Scientist: The target is a cupin type-2 domain-containing protein from an unclassified Parcubacteria group: MYFHSSFESLAEQNQSFRKEVFTGSSAQIVLMSLLPNEDIGEEVHTDGSGKAFIDGSELELKENDILYIQRGAKHNVVNTSSEKMKLVSIYAPAEHPKGTVHQTKADALDAKH
The starting minibinder is: MEIRREKVERDGHNYEVVYYISDDSVKVEIYRDGELIEPMSFDVDEENKPFYISVAKLIAEAVIEQGGEVIVVPPRRNR

Co-folded model of the target and the binder:
């Protein structure tokens, strides 16, 4: 089994806060769509367009950026722009159940229970 | 087509990572102790091919480390 697709098309077409699109034995691919000022799941600290927070450091994220977060690093990503932010997250190994779709962040928070 | 090969020893395992790079695709295959782990392939063009080569390399690193996350912010061409 293998994954083949256009990240640009999948990410742009995705309207869900979180949508799993591939879960294999060693990796998982998840699409994210963040509303303005929405974050993936950490506290909000804002300035600039998009921000990533990794172990207390802040990075600006923009189109064509790639961020590698090693195991054990605490992190969050915040959409600090006025437009939806489209991301692709690749987890190694999988973090979310196969078939996961969270239409909104509220749905994602409810699913923790 | 260009084929690049890398060998890595990590945590008692021997990995071989094979990249297949063409004008319209980048494919990565990861072998752990001779066994093919799930390969991945990306559609690319001249402009974004270097970006997806970097994505493929970081995915391979995350898989070899058996822990990690790669976050990709794709270019938005049709705003």
């Amino acid at each position: 089994m293998y994954f083949h697709s256009s990240f640009e098309s999948l990410a742009e077409q995705n309207q869900s806060f979180r949508k799993e699109v591939f879960t294999g034995s060693s990796a998982q691919i998840v699409l994210m769509s963040l509303l303005p000022n929405e974050d993936i799941g950490e506290e909000v600290h804002t300035d600039g367009s998009g921000k990533a927070f990794i172990d207390g450091s802040e990075l600006e994220l923009k189109e064509n950026d790639i961020l590698y977060i090693q195991r054990g690093a605490k992190h969050n990503v915040v959409n600090t722009s006025s437009e939806k932010m489209k991301l692709v997250s690749i987890y190694a190994p999988a973090e979310h159940p196969k078939g996961t779709v969270h239409q909104t962040k509220a749905d994602a928070l409810d699913a923790k229970h | 087509m260009e084929i690049r090969r890398e060998k890595v020893e990590r945590d008692g395992h021997n990995y071989e990572v094979v990249y297949y790079i063409s004008d319209d695709s980048v494919k990565v295959e990861i072998y752990r102790d001779g066994e093919l782990i799930e390969p991945m392939s990306f559609d690319v063009d001249e402009e974004n091919k270097p970006f997806y080569i970097s994505v493929a390399k970081l995915i391979a690193e995350a898989v070899i480390e058996q822990g990690g996350e790669v976050i990709v912010v794709p270019p938005r061409r049709n705003r």
Where do they meet?

Colleague: The binder's strand 4 pairs with the target's F3, and its strand 5 runs between target strands around L67 and V88. Its helix covers the target's I66 and Y68, and its tail lies near the target's E8, E12 and E63. All structures and outcomes here are computed predictions for the interface, not measurements.

Scientist: Does L58->M, in the binder's helix, gain or lose affinity?

Colleague: Neither; predicted affinity is conserved, so the baseline stays. Methionine keeps leucine's hydrophobic contact with the target's I66 but loses Y68, apparently at little cost.

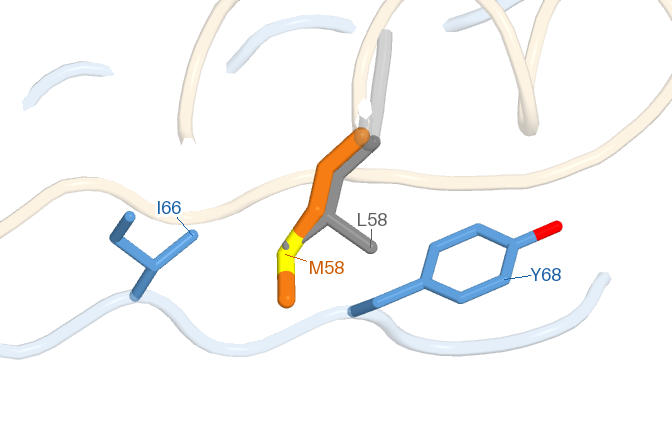
L58->M beside target I66 and Y68, with the old side chain gray, the new orange and target residues blue. Throughout, dashed lines are the polar contacts of just the one model drawn; a bond that most other predictions lack is treated as absent in the text.

Scientist: Would you keep N48->D/R77->S, in the helix and tail?

Colleague: Either way; modelled binding doesn't shift, and the baseline stands. A hydrogen bond and a salt bridge to the target's E8 disappear, and aspartate brings like charge near it. New backbone bonds to the target's S5 may compensate.

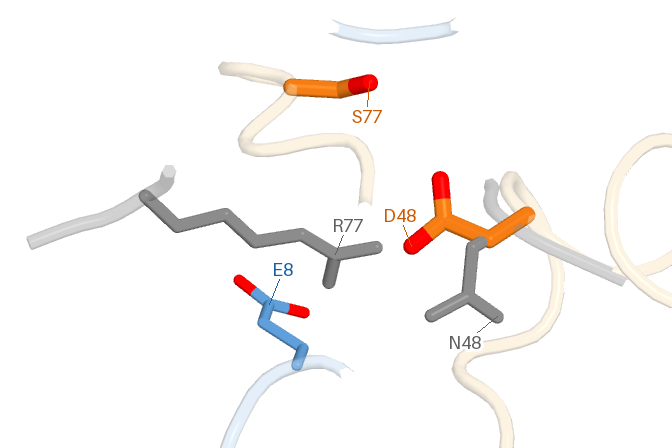
N48->D/R77->S near target E8, with the old binder laid onto the new pose.

Scientist: Is Y52->L, in the helix, an upgrade or a downgrade?

Colleague: A predicted downgrade, so we discard it. Both residues touch the target's F7, so the contacts don't explain the loss; an aromatic partner may fit that ring better.

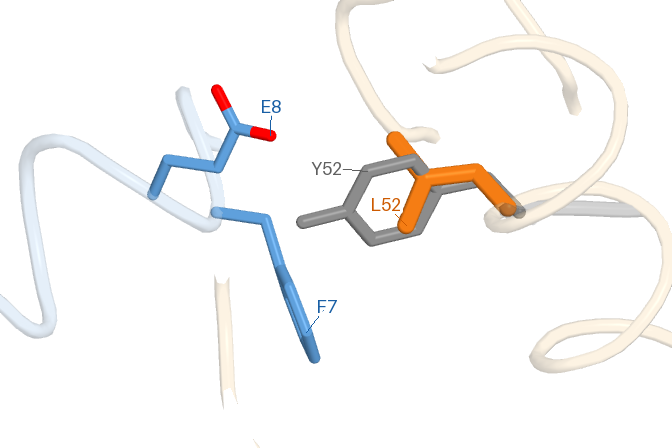
Y52->L beside target F7 and E8.

Scientist: What does D43->V, in strand 4, do to affinity?

Colleague: It gains predicted affinity and becomes the baseline. Aspartate's hydrogen bond to the target's H4 gives way to packing along H4, S5 and S6, and the binder's V43 and S41 both form backbone bonds with S5. Valine favors strands, which may firm up the pairing.

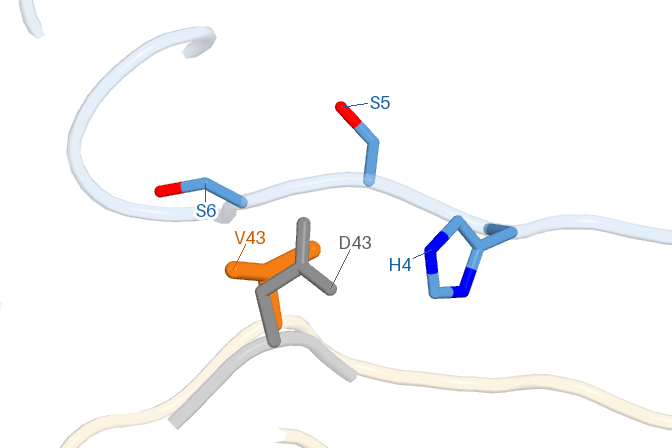
D43->V beside target H4, S5 and S6.

Scientist: Keep or drop S41->F, in the same strand?

Colleague: Drop it; modelled binding suffers. Phenylalanine still touches the target's H4 but loses serine's hydrogen bond to it and the backbone bond to S5. The binder's M40 also leaves target F22, suggesting the bulk displaces the strand.

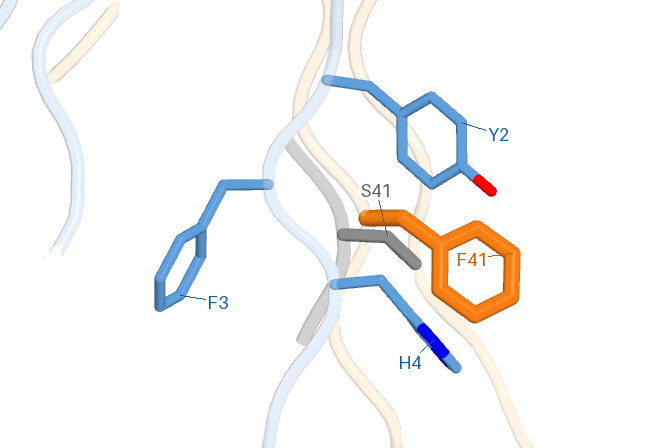
S41->F beside target Y2, F3 and H4.

Scientist: Is F51->L, in the helix, a step up or down?

Colleague: A predicted step up, and the new baseline. Leucine retains the target's N64 and I66 while releasing D65, and the binder's V63 now reaches target S26. The smaller side chain may let the helix settle better.

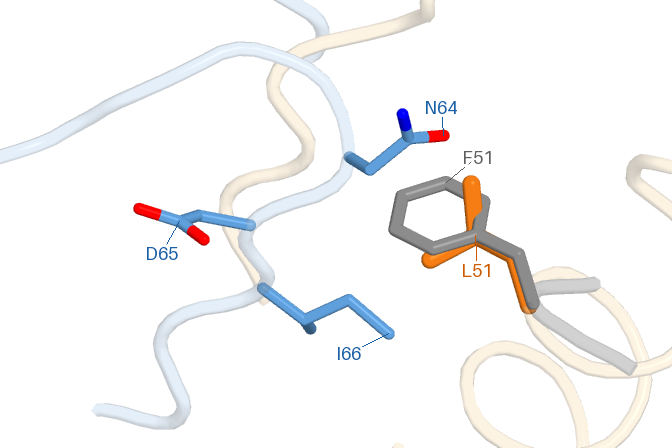
F51->L beside target N64, D65 and I66.

Scientist: Does K27->E/A62->N, in strand 3 and the helix, gain or lose affinity?

Colleague: It loses a great deal of predicted affinity and is discarded. Glutamate largely gives up lysine's contact with the target's Y2. Asparagine presses against target Y68 and A92, which alanine only grazes, and the binder's E61 loses Y68. Crowding is plausible, but either substitution could be responsible.

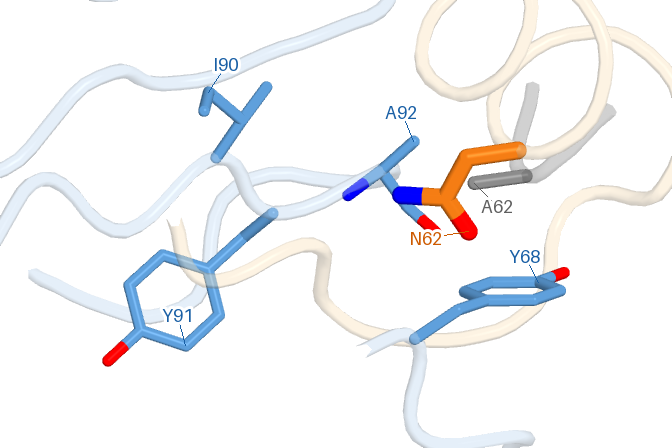
A62->N beside target Y68, I90, Y91 and A92.

Scientist: Would you keep E38->R/N48->G, in strand 4 and the helix?

Colleague: Drop it; predicted binding suffers badly. Arginine loses glutamate's hydrogen bonds to the target's S25 and retains only G24. Glycine removes a marginal contact with target E8 and could loosen the helix. This round cannot separate the two.

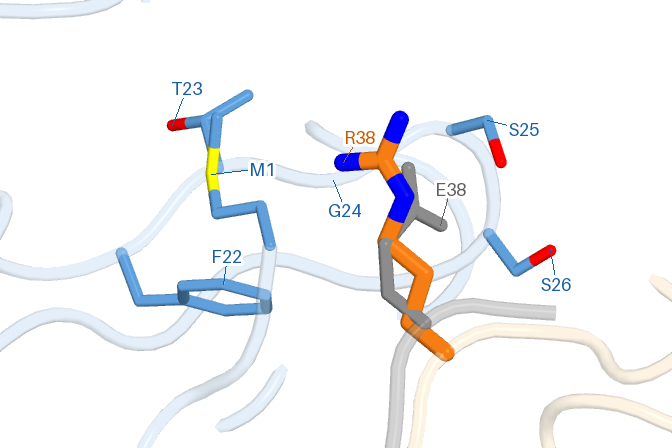
E38->R beside target F22, G24, S25 and S26.

Scientist: Upgrade or downgrade for P39->S/P75->R, in strand 4 and the tail?

Colleague: A predicted upgrade, and both enter the baseline. Serine keeps proline's backbone bond to the target's F3 with less contact at Y2, while the binder's I37 gains bonds to target S25 and S26. Arginine trades packing on target N64 for a salt bridge with E8. Neither substitution can take the credit alone.

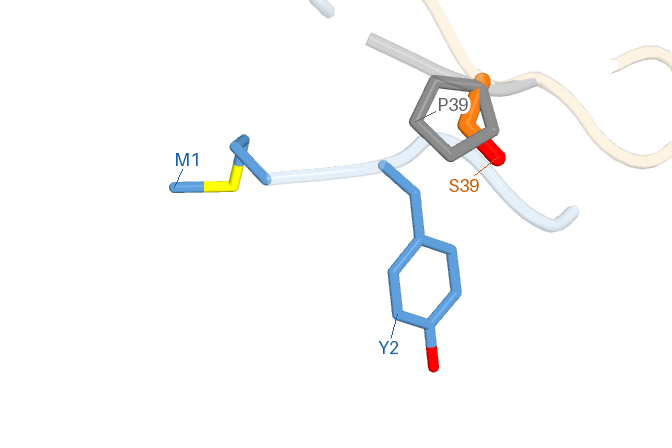
P39->S beside target M1 and Y2.

Scientist: How does affinity respond to R75->F?

Colleague: It is predicted to hold, leaving the baseline unchanged. Phenylalanine abandons the target's E8 and rests against E63. The binder's R77 takes over the salt bridge, perhaps cushioning the change.

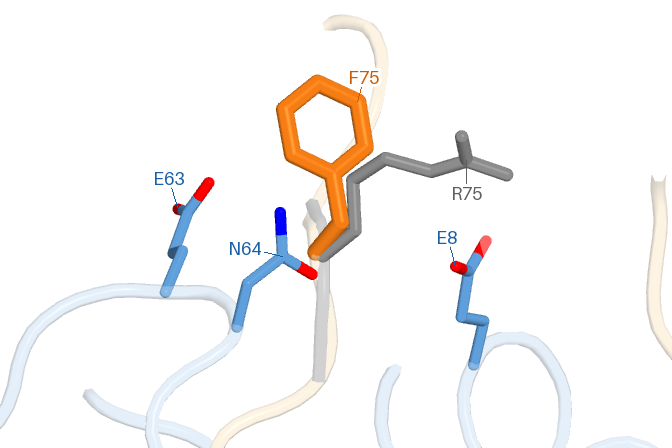
R75->F among target E8, E63 and N64.

Scientist: Keep or drop S54->N/R75->H, in the helix and tail?

Colleague: Either way; modelled binding is level, so the baseline stays. Asparagine, like serine, only skims the target's I66. Histidine exchanges the salt bridge with target E8 for a hydrogen bond to E63.

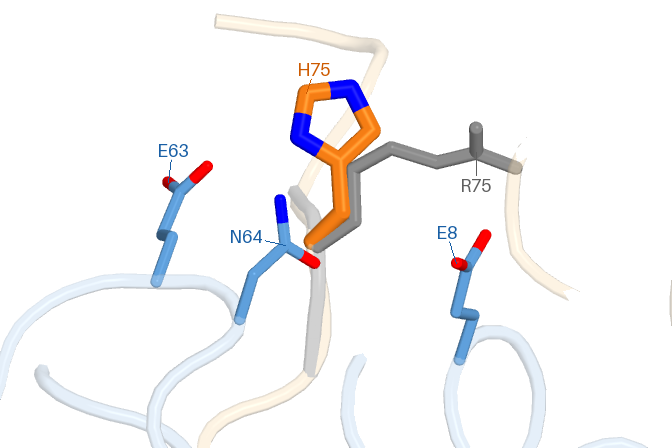
R75->H among target E8, E63 and N64.

Scientist: Is V73->T, in strand 5, an upgrade or a downgrade?

Colleague: Neither; a predicted sideways move, not carried forward. Threonine preserves the backbone pairing with the target's N64 and D65. It trades packing on K62 and E63 for L61, and hydrogen-bonds to the backbone of K62 and D65, perhaps offsetting the cost of burying a hydroxyl.

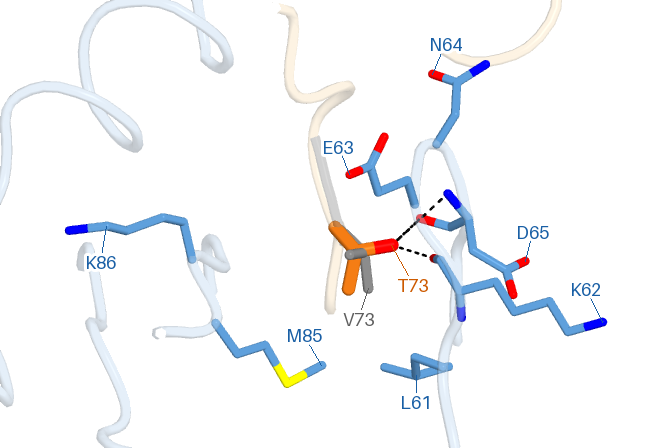
V73->T beside target L61, K62, E63, N64 and D65.

Scientist: Does R75->K gain or lose affinity?

Colleague: Neither, by prediction, so arginine remains. Lysine keeps the charge but only brushes the target's E8, E63 and N64. That salt bridge looks dispensable.

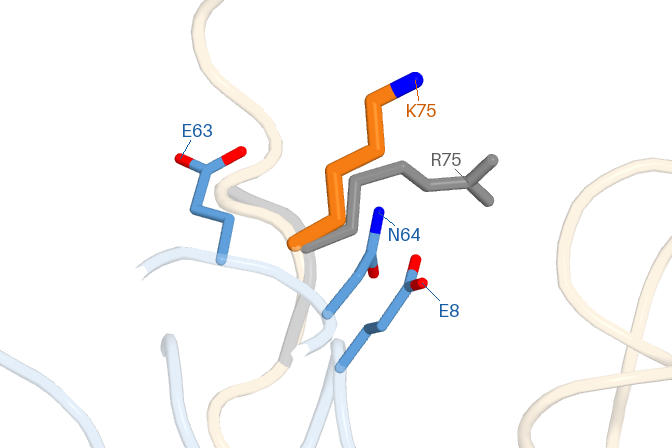
R75->K among target E8, E63 and N64.

Scientist: Would you keep P74->D, just after strand 5?

Colleague: Drop it; modelled binding falls sharply. Proline rests against the target's F7 and E8. Aspartate gains a backbone bond to target K86 but loses F7 and sits near the acidic E8 and E12. The binder's V72 loses F7 too. Repulsion and lost hydrophobic packing are likely causes.

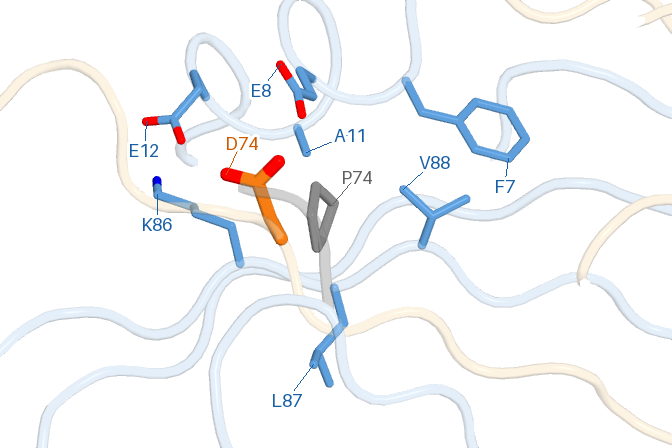
P74->D among target F7, E8, A11, E12 and K86.

Scientist: Is G68->W/R76->W, in strand 5 and the tail, a step up or down?

Colleague: A large predicted step down, so it goes. W68 keeps glycine's backbone bond to the target's A92 and adds bulk against Y68, I69 and Q70. W76 lies along target K84, M85 and K86 but forfeits arginine's salt bridge with E12. Crowding, lost charge pairing or both could outweigh the added contact.

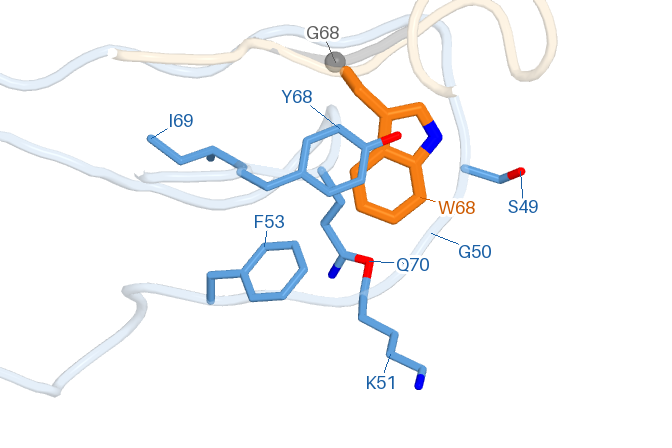
G68->W beside target Y68, I69 and Q70.

Scientist: What happens to affinity with E38->D/R75->Q?

Colleague: Predicted affinity is conserved, and so is the baseline. Aspartate loses the target's F22 but, like glutamate, hydrogen-bonds to the backbone of S26 and A27, suggesting either acid suits that loop. Glutamine gives up the salt bridge with target E8, which the binder's R77 picks up.

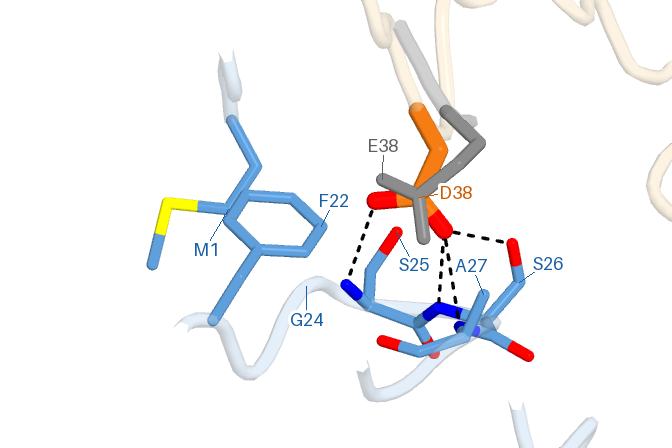
E38->D beside target F22, G24, S25, S26 and A27.

Scientist: Keep or drop E61->K/V73->M, in the helix and strand 5?

Colleague: Keep it; predicted binding improves. Lysine rests on the target's Y68 as glutamate does, and the binder's E65 gains a hydrogen bond to that tyrosine. Methionine retains valine's contacts and extends to target L61 and M85. Fuller hydrophobic packing may help, though neither substitution is tested alone.

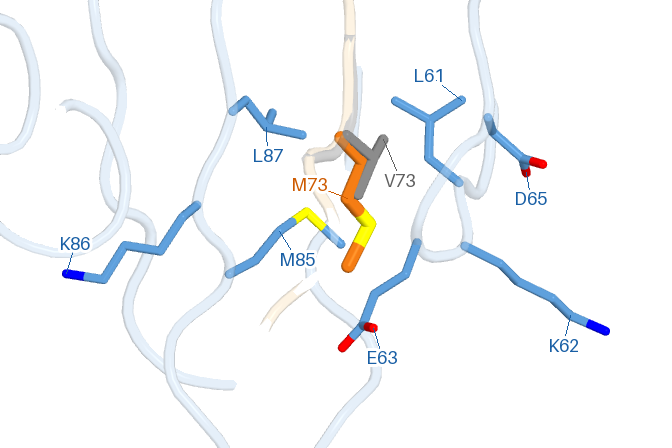
V73->M among target L61, K62, E63, M85 and L87.

Scientist: Which design is best overall?

Colleague: That last one, carrying P39->S/D43->V/F51->L/E61->K/V73->M/P75->R. It is predicted to bind far better than the start, with a confidently modelled interface.

Its sequence is: MEIRREKVERDGHNYEVVYYISDDSVKVEIYRDGELIESMSFVVDEENKPLYISVAKLIAKAVIEQGGEVIVMPRRRNR

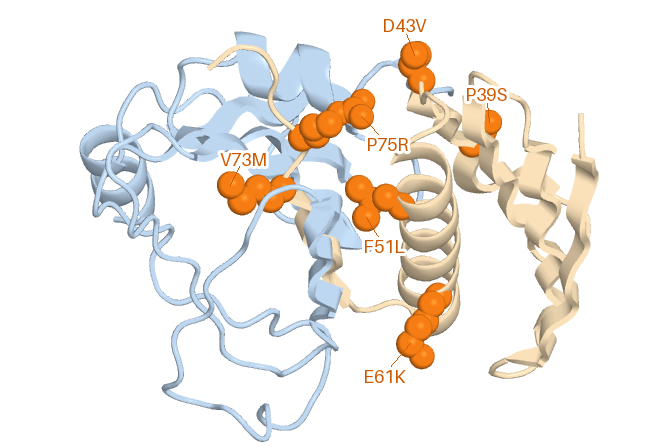
The final complex, with the target pale blue, the binder pale orange and side chains that differ from the start as orange spheres.

Scientist: So what does this target want from a binder?

Colleague: The predictions favor backbone pairing along binder positions 39 to 43 and 68 to 73, with hydrophobic side chains such as M40, I71 and M73 against the target's core. They prefer a small polar residue at binder position 41 and valine at 43, leucine at 51 over the target's I66, and tyrosine at 52 and proline at 74 against its F7. Binder position 75 tolerates varied side chains.

They argue against bulk at 41 and an acid at 74, near the target's acidic helix. Less certainly, since the evidence comes from paired substitutions, they favor an acid at 38, small residues at 62 and 68, and arginine at 76 facing the target's E12.